The starting design is a 63-residue minibinder with three helices, set against a PAS domain-containing protein from Streptomyces. Its first helix lies across a target helix and the neighbouring strands, while the second and third add contacts mostly along that same target helix. The structures and binding effects described here all come from computation, and none has been observed in an experiment.

The target's sequence is: MDEATAEGAASPWRNYFLILLDRIPVPTAVCDAHGEVLIANPAMAAEWGAAPGQLRGRNLLDLFRPRSQAQVDRLIDALRLGRRSRYPVGVSWRAGANGTEREGELTVDPVGDPSEDLPVLLALLRVHEDTPPAPAPGREAASPVETRILALAAAGATTASIGGHLGLTVDGVNYHLTRLSRRWRVQGRTALVAKAYVLGVLAPGVWPPAAAEAPTAEFPEG

The binder starts as: SMSDEEGRRYFRETLAQIFEILGMGDLFEETMRRLERAAENGDSFDRAVRAALRDAREANAAR

The target offers a largely hydrophobic stretch, including Trp13, Tyr16, Phe17 and Leu20, with the charged Arg23, Arg86 and Asp109 also within reach. Each step is compared with the reference, meaning the best design so far.

What happens with D46T, in the binder's third helix? The variant is predicted to bind more weakly, so the start remains the reference. Asp46 rests against target Ile19 and forms a salt bridge with target Arg23, whereas threonine only grazes Ile19. Removing a negative charge near that arginine is a plausible cause, especially with the binder's own positive Arg50 close by.

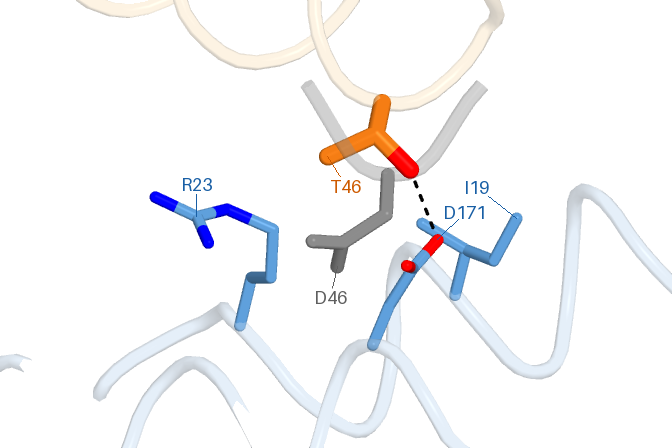
D46T is shown with target Ile19, Arg23 and Asp171, with the old side chain in gray, the new one in orange and target residues in blue. Each close-up shows one of several predicted models, with close polar atoms joined by dashes; the text goes by what most predictions agree on, which may be fewer bonds.

How does A39M fare in the second helix? Predicted binding is far weaker, and alanine stays. Both side chains touch target Trp13 and Tyr16, but with methionine, binder Asp4 loses target Ser11 and binder Gln17 loses target Arg86. The longer side chain probably needs more room than the two rings allow, shifting the binder.

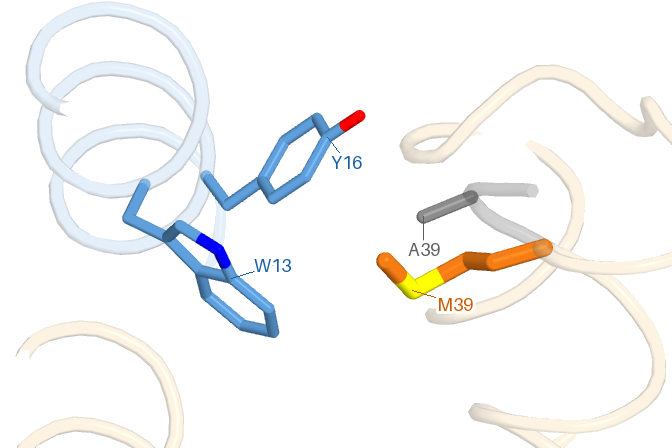
A39M is shown beside target Trp13 and Tyr16.

What about F11A, in the first helix? This design is predicted to bind much more weakly and is set aside. Phe11 reaches target Trp13, Tyr16, Phe17 and Leu20, while alanine keeps only Trp13 and Phe17. The binder's other two helices also lose contacts, suggesting that the ring both fills a hydrophobic hollow and supports the packing around it.

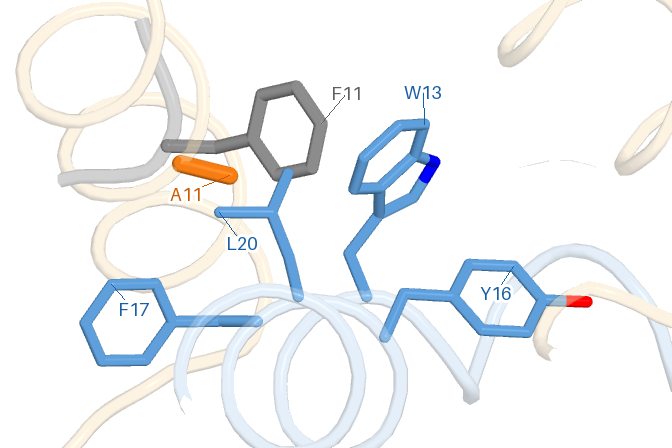
F11A appears among target Trp13, Tyr16, Phe17 and Leu20.

What does Y10L do next door? It is predicted to bind more tightly and becomes the reference. Leucine keeps the tyrosine's contacts with target Phe17 and Val111 and trades target Val120 for Leu122. A compact, wholly nonpolar side chain may suit this greasy patch better. Binder Glu13 also no longer sits close to target Asp109, which could ease repulsion.

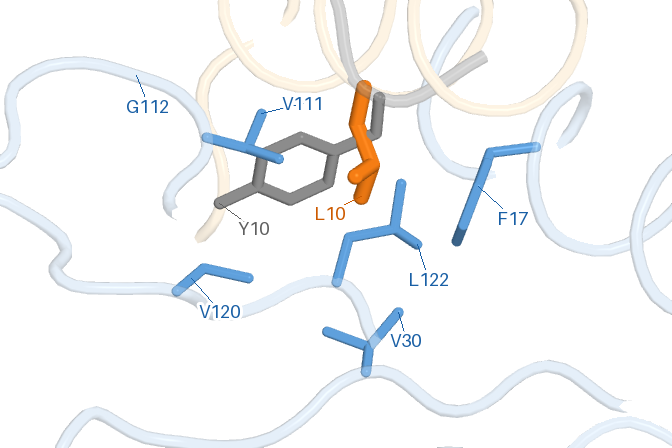
Y10L is drawn with target Phe17, Val111, Val120 and Leu122.

And L10P at the same position? Binding is predicted to be far weaker, so leucine stays. The variant cannot be placed reliably on the target, leaving no contacts to compare with those of Leu10. Proline lacks the backbone hydrogen that a helix needs for its hydrogen bonds, and it likely distorts the first helix.

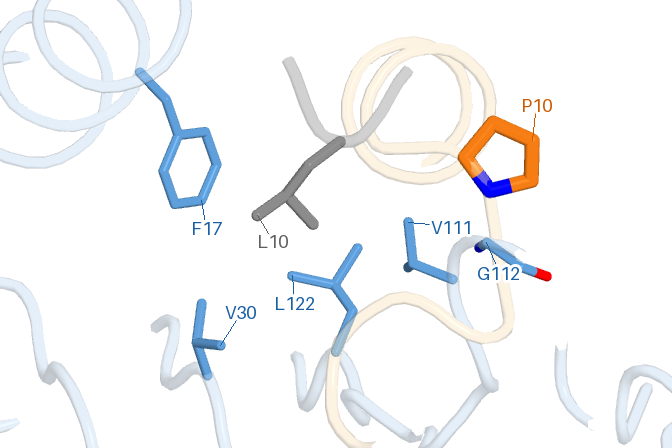
L10P, laid onto the earlier design's pose, is shown with target Phe17, Val111 and Leu122.

Does E36D, in the second helix, make a difference? Predicted binding is about the same, and the reference holds. Glu36 lies against target Trp13, which the shorter aspartate hardly reaches, and binder Met2 and Asp4 lose some contacts too. These interactions appear to contribute little.

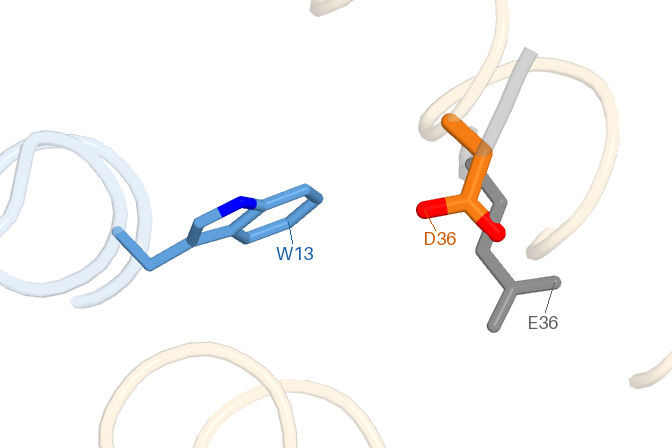
E36D is shown next to target Trp13.

Where does L22E, at the end of the first helix, lead? The variant is predicted to bind more tightly and takes over as the reference. Leu22 touches target Pro25 and Val26, while glutamate finds no lasting partner. Elsewhere, binder Met2, Glu6 and Arg9 pick up target Phe17, Val120 and Asp113, respectively, as binder Ile21 loses target Val26 and Leu124. The binder seems to settle differently, but the local contacts do not explain the gain.

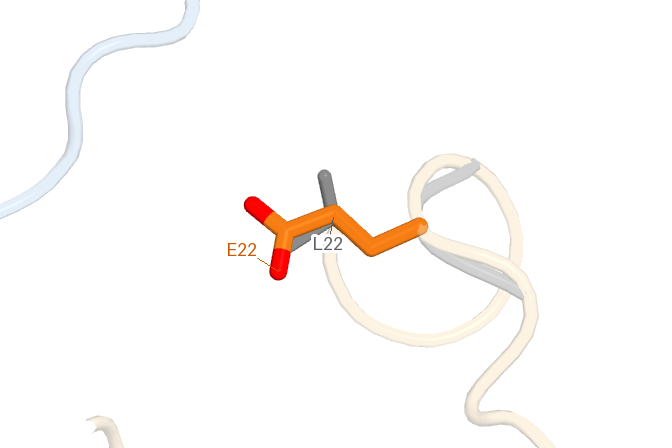
L22E is shown with the old binder laid onto the new pose and no target residue near enough to draw.

What follows from T14I, midway along the first helix? Predicted binding weakens sharply, and threonine is retained. Isoleucine keeps the contacts with target Phe17 and Leu20 and adds Leu122, but binder Glu6 and Leu10 lose target Val120, and binder Arg9 loses target Asp113. Extra bulk here may pry the earlier part of the helix away.

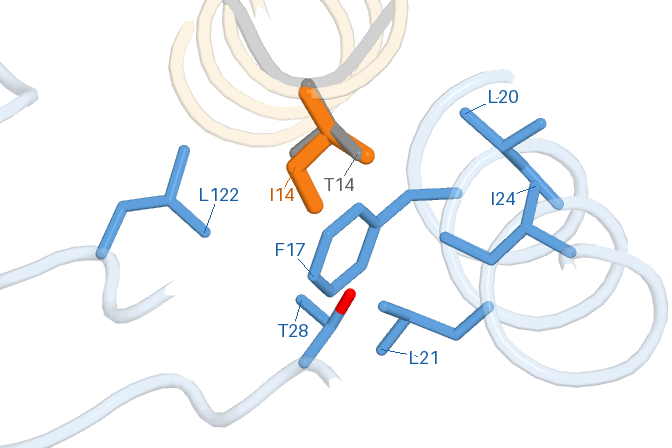
T14I is drawn with target Phe17, Leu20 and Leu122.

How about M2K, in the binder's opening loop? Computed binding is essentially unchanged, and Met2 stays. Lysine gives up methionine's contacts with target Arg14 and Phe17 for a salt bridge with target Glu116. The exchange may be even, or this end of the chain may matter little.

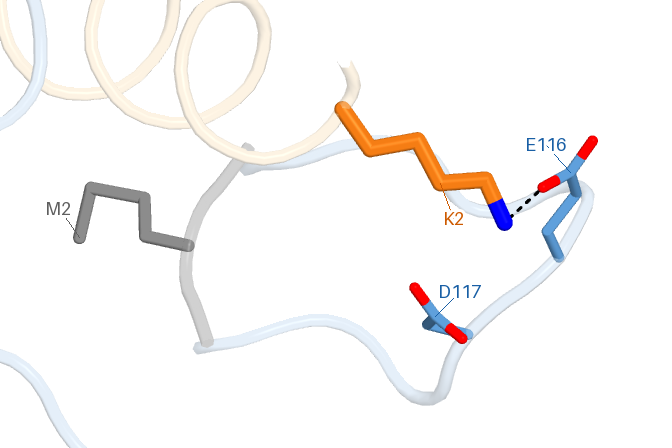
M2K is shown near target Glu116 and Asp117, with the old binder laid onto the new pose.

What does L10H bring? It is predicted to bind far more weakly, leaving the reference as it is. Leucine here touches target Phe17, Val30, Val111, Val120 and Leu122. Histidine keeps only Val111 of these, and also meets target Gly112, forming a hydrogen bond to its backbone. That bond apparently cannot repay the lost hydrophobic packing.

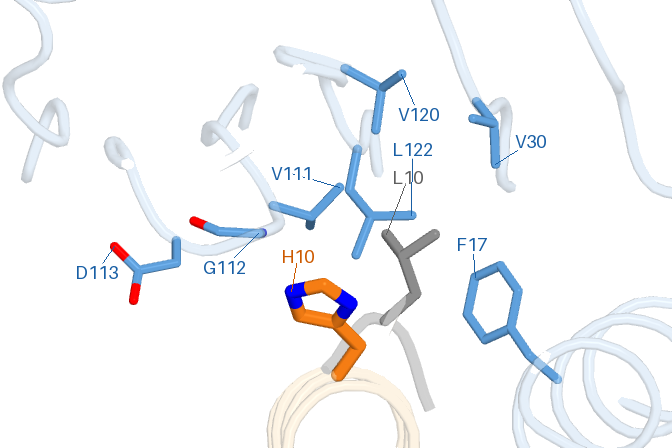
L10H appears with target Phe17, Val30, Val111, Gly112, Val120 and Leu122.

What happens with the pair I18S/E36D? The design is predicted to bind more tightly, and both replacements enter the reference. Ile18 touches target Ile24 and Val26, while serine keeps only Val26, and Asp36 again just brushes target Trp13. Binder Ile21 regains target Val26 and Leu124, and binder Glu22 reaches target Pro25, so a smaller residue at 18 may let this end of the helix settle closer. The earlier neutral result for E36D points toward I18S, though the serine is never tested alone.

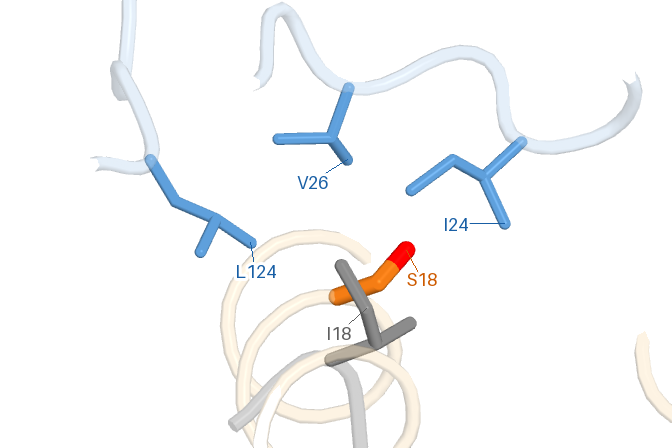
I18S is shown with target Ile24, Val26 and Leu124.

Does G7A, early in the first helix, shift anything? Predicted binding stays level, and glycine is kept. Gly7 skims target Trp13, Arg14 and Phe17, whereas alanine makes firmer contact with Trp13 and Arg14. Small losses nearby, including binder Arg9's contact with target Val111, may offset that.

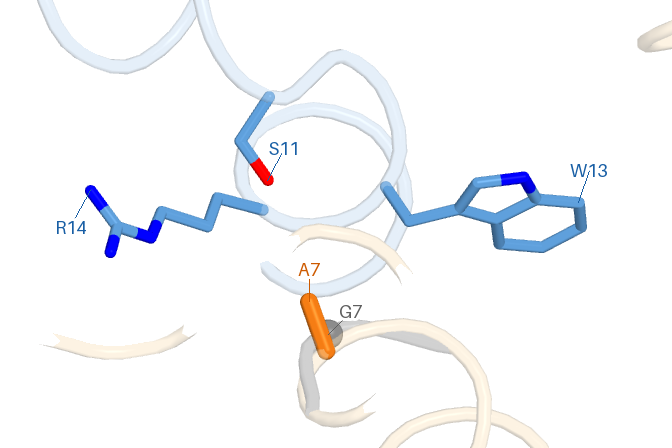
G7A is drawn with target Ser11, Trp13 and Arg14, with the old binder laid onto the new pose.

How does F11L/Q17E turn out? Much weaker binding is predicted, and neither replacement is kept. No dependable arrangement of the complex emerges, so any reason must come from the old contacts. Leucine removes the ring from the target's aromatic cluster, and glutamate puts a negative charge where Gln17 forms a hydrogen bond with the negative target Asp109. Either or both could be responsible.

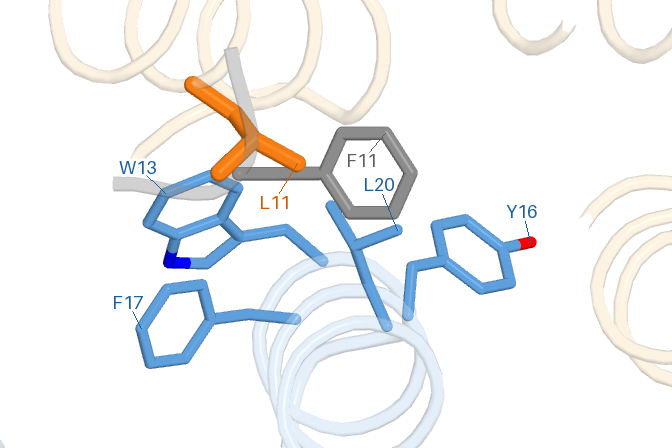
F11L is shown among target Trp13, Tyr16, Phe17 and Leu20.

What about D46E, back in the third helix? It is predicted to bind about as tightly as the reference, which keeps Asp46. Glutamate still touches target Ile19 but lacks the salt bridge to target Arg23. Threonine also lacks that bridge and fares worse, so a negative charge in the area may count for more than the exact pairing.

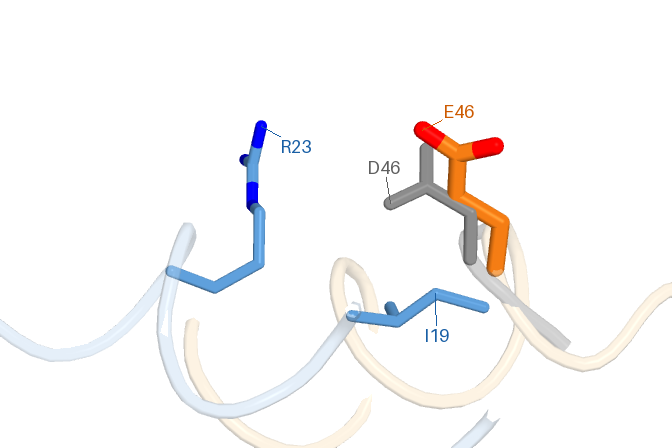
D46E appears beside target Ile19 and Arg23.

What comes of E6A/R50K? There is no appreciable change in predicted binding, and the pair is not carried forward. Glu6 only grazes target Gly112, and alanine has no stable contact. Lysine loses Arg50's packing against target Arg23 but leaves a positive charge near it. Neither original side chain looks essential.

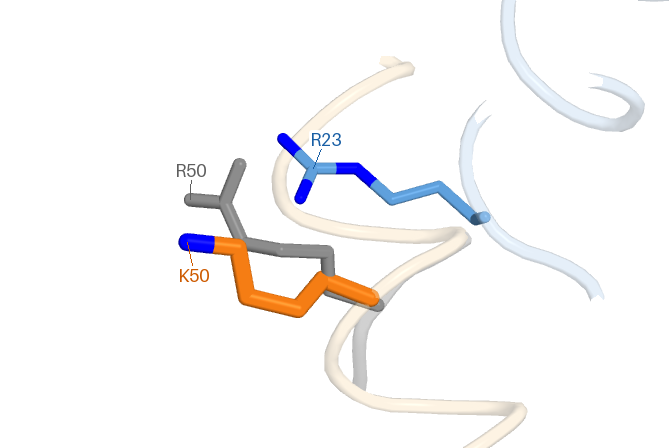
R50K is shown with target Arg23.

How does T14L/L35I compare? This variant is predicted to bind more weakly and is dropped. Leu14 adds target Leu21, Ile24, Leu122 and Leu124 to threonine's partners, while binder position 35 loses its faint touch on target Trp13. Binder Asp4 also loses its hydrogen bond to the Trp13 backbone. The two effects cannot be separated, but the result fits T14I in suggesting that added bulk at 14 costs contacts elsewhere.

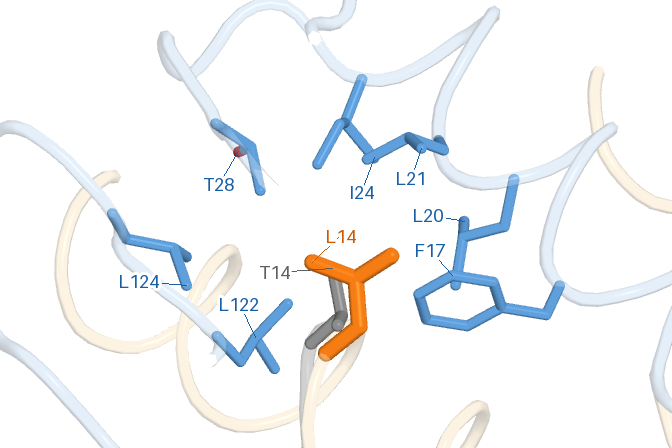
T14L is drawn with target Phe17, Leu20, Leu21, Ile24, Leu122 and Leu124.

What does L10S/I21M do? Predicted binding falls steeply, and the reference stands. The modelled placement is too uncertain to read contacts from. Serine is probably too small and polar to replace Leu10 against target Phe17, Val111 and Val120, but methionine may also fit poorly where Ile21 meets target Val26, Leu124 and Arg126.

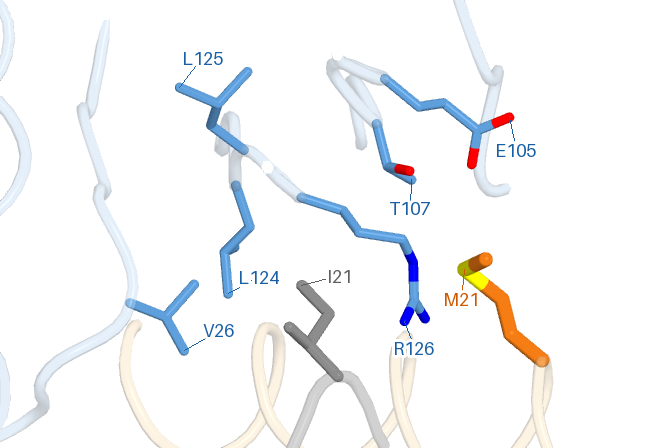
I21M, laid onto the earlier design's pose, is shown with target Val26, Leu124 and Arg126.

And L53Y, in the third helix? Binding is predicted to be much the same, so leucine remains. Leu53 leans on target Arg23, while tyrosine reaches target Ile24 and Pro25 instead. Binder Glu22 and Arg57 both lose Pro25, so the ring seems mainly to redistribute contacts.

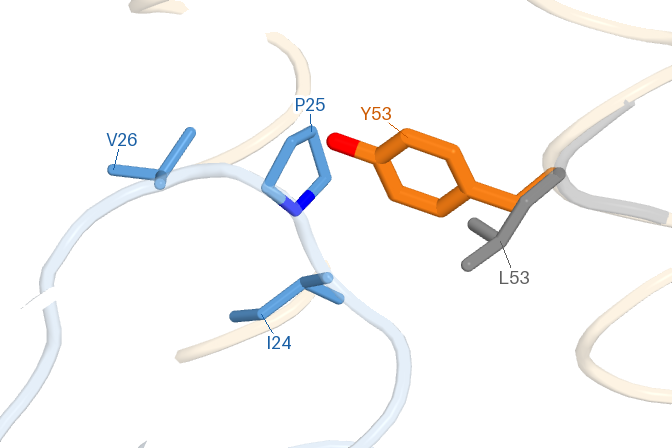
L53Y appears with target Ile24, Pro25 and Val26, with the old binder laid onto the new pose.

The best design of the series carries Y10L/I18S/L22E/E36D. It is predicted to bind far more tightly than the start, and its interface is modelled with confidence.

Its sequence is: SMSDEEGRRLFRETLAQSFEIEGMGDLFEETMRRLDRAAENGDSFDRAVRAALRDAREANAAR

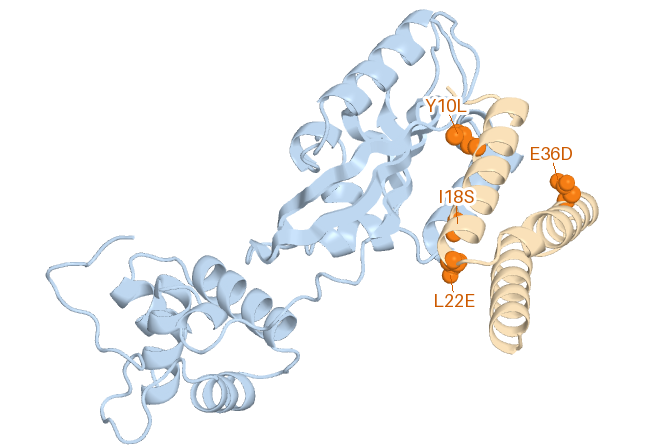
The whole final complex is shown with the target in pale blue, the binder in pale orange and the side chains that differ from the start as orange spheres.

Against this target, the predictions favor a first helix with carefully sized side chains. Binder position 11 is best served by a large aromatic, phenylalanine, against target Trp13, Tyr16, Phe17 and Leu20. Position 10 does best with the nonpolar leucine against target Phe17, Val111 and Val120. Small residues are favored at binder positions 14 and 39, and probably at 18, while glutamate does better than leucine at 22.

Around that core, the predictions favor an acidic residue at binder position 46, near target Arg23. The best design also pairs its Glu13 and Glu20 with target Arg86 and its Gln17 with target Asp109, though no step isolates their worth. Binder positions 2, 6, 7, 36, 50 and 53 tolerate the replacements tried. The changes to avoid are proline or histidine at 10, loss of the ring at 11, and larger hydrophobic side chains at 14 or 39, even when they touch more of the target.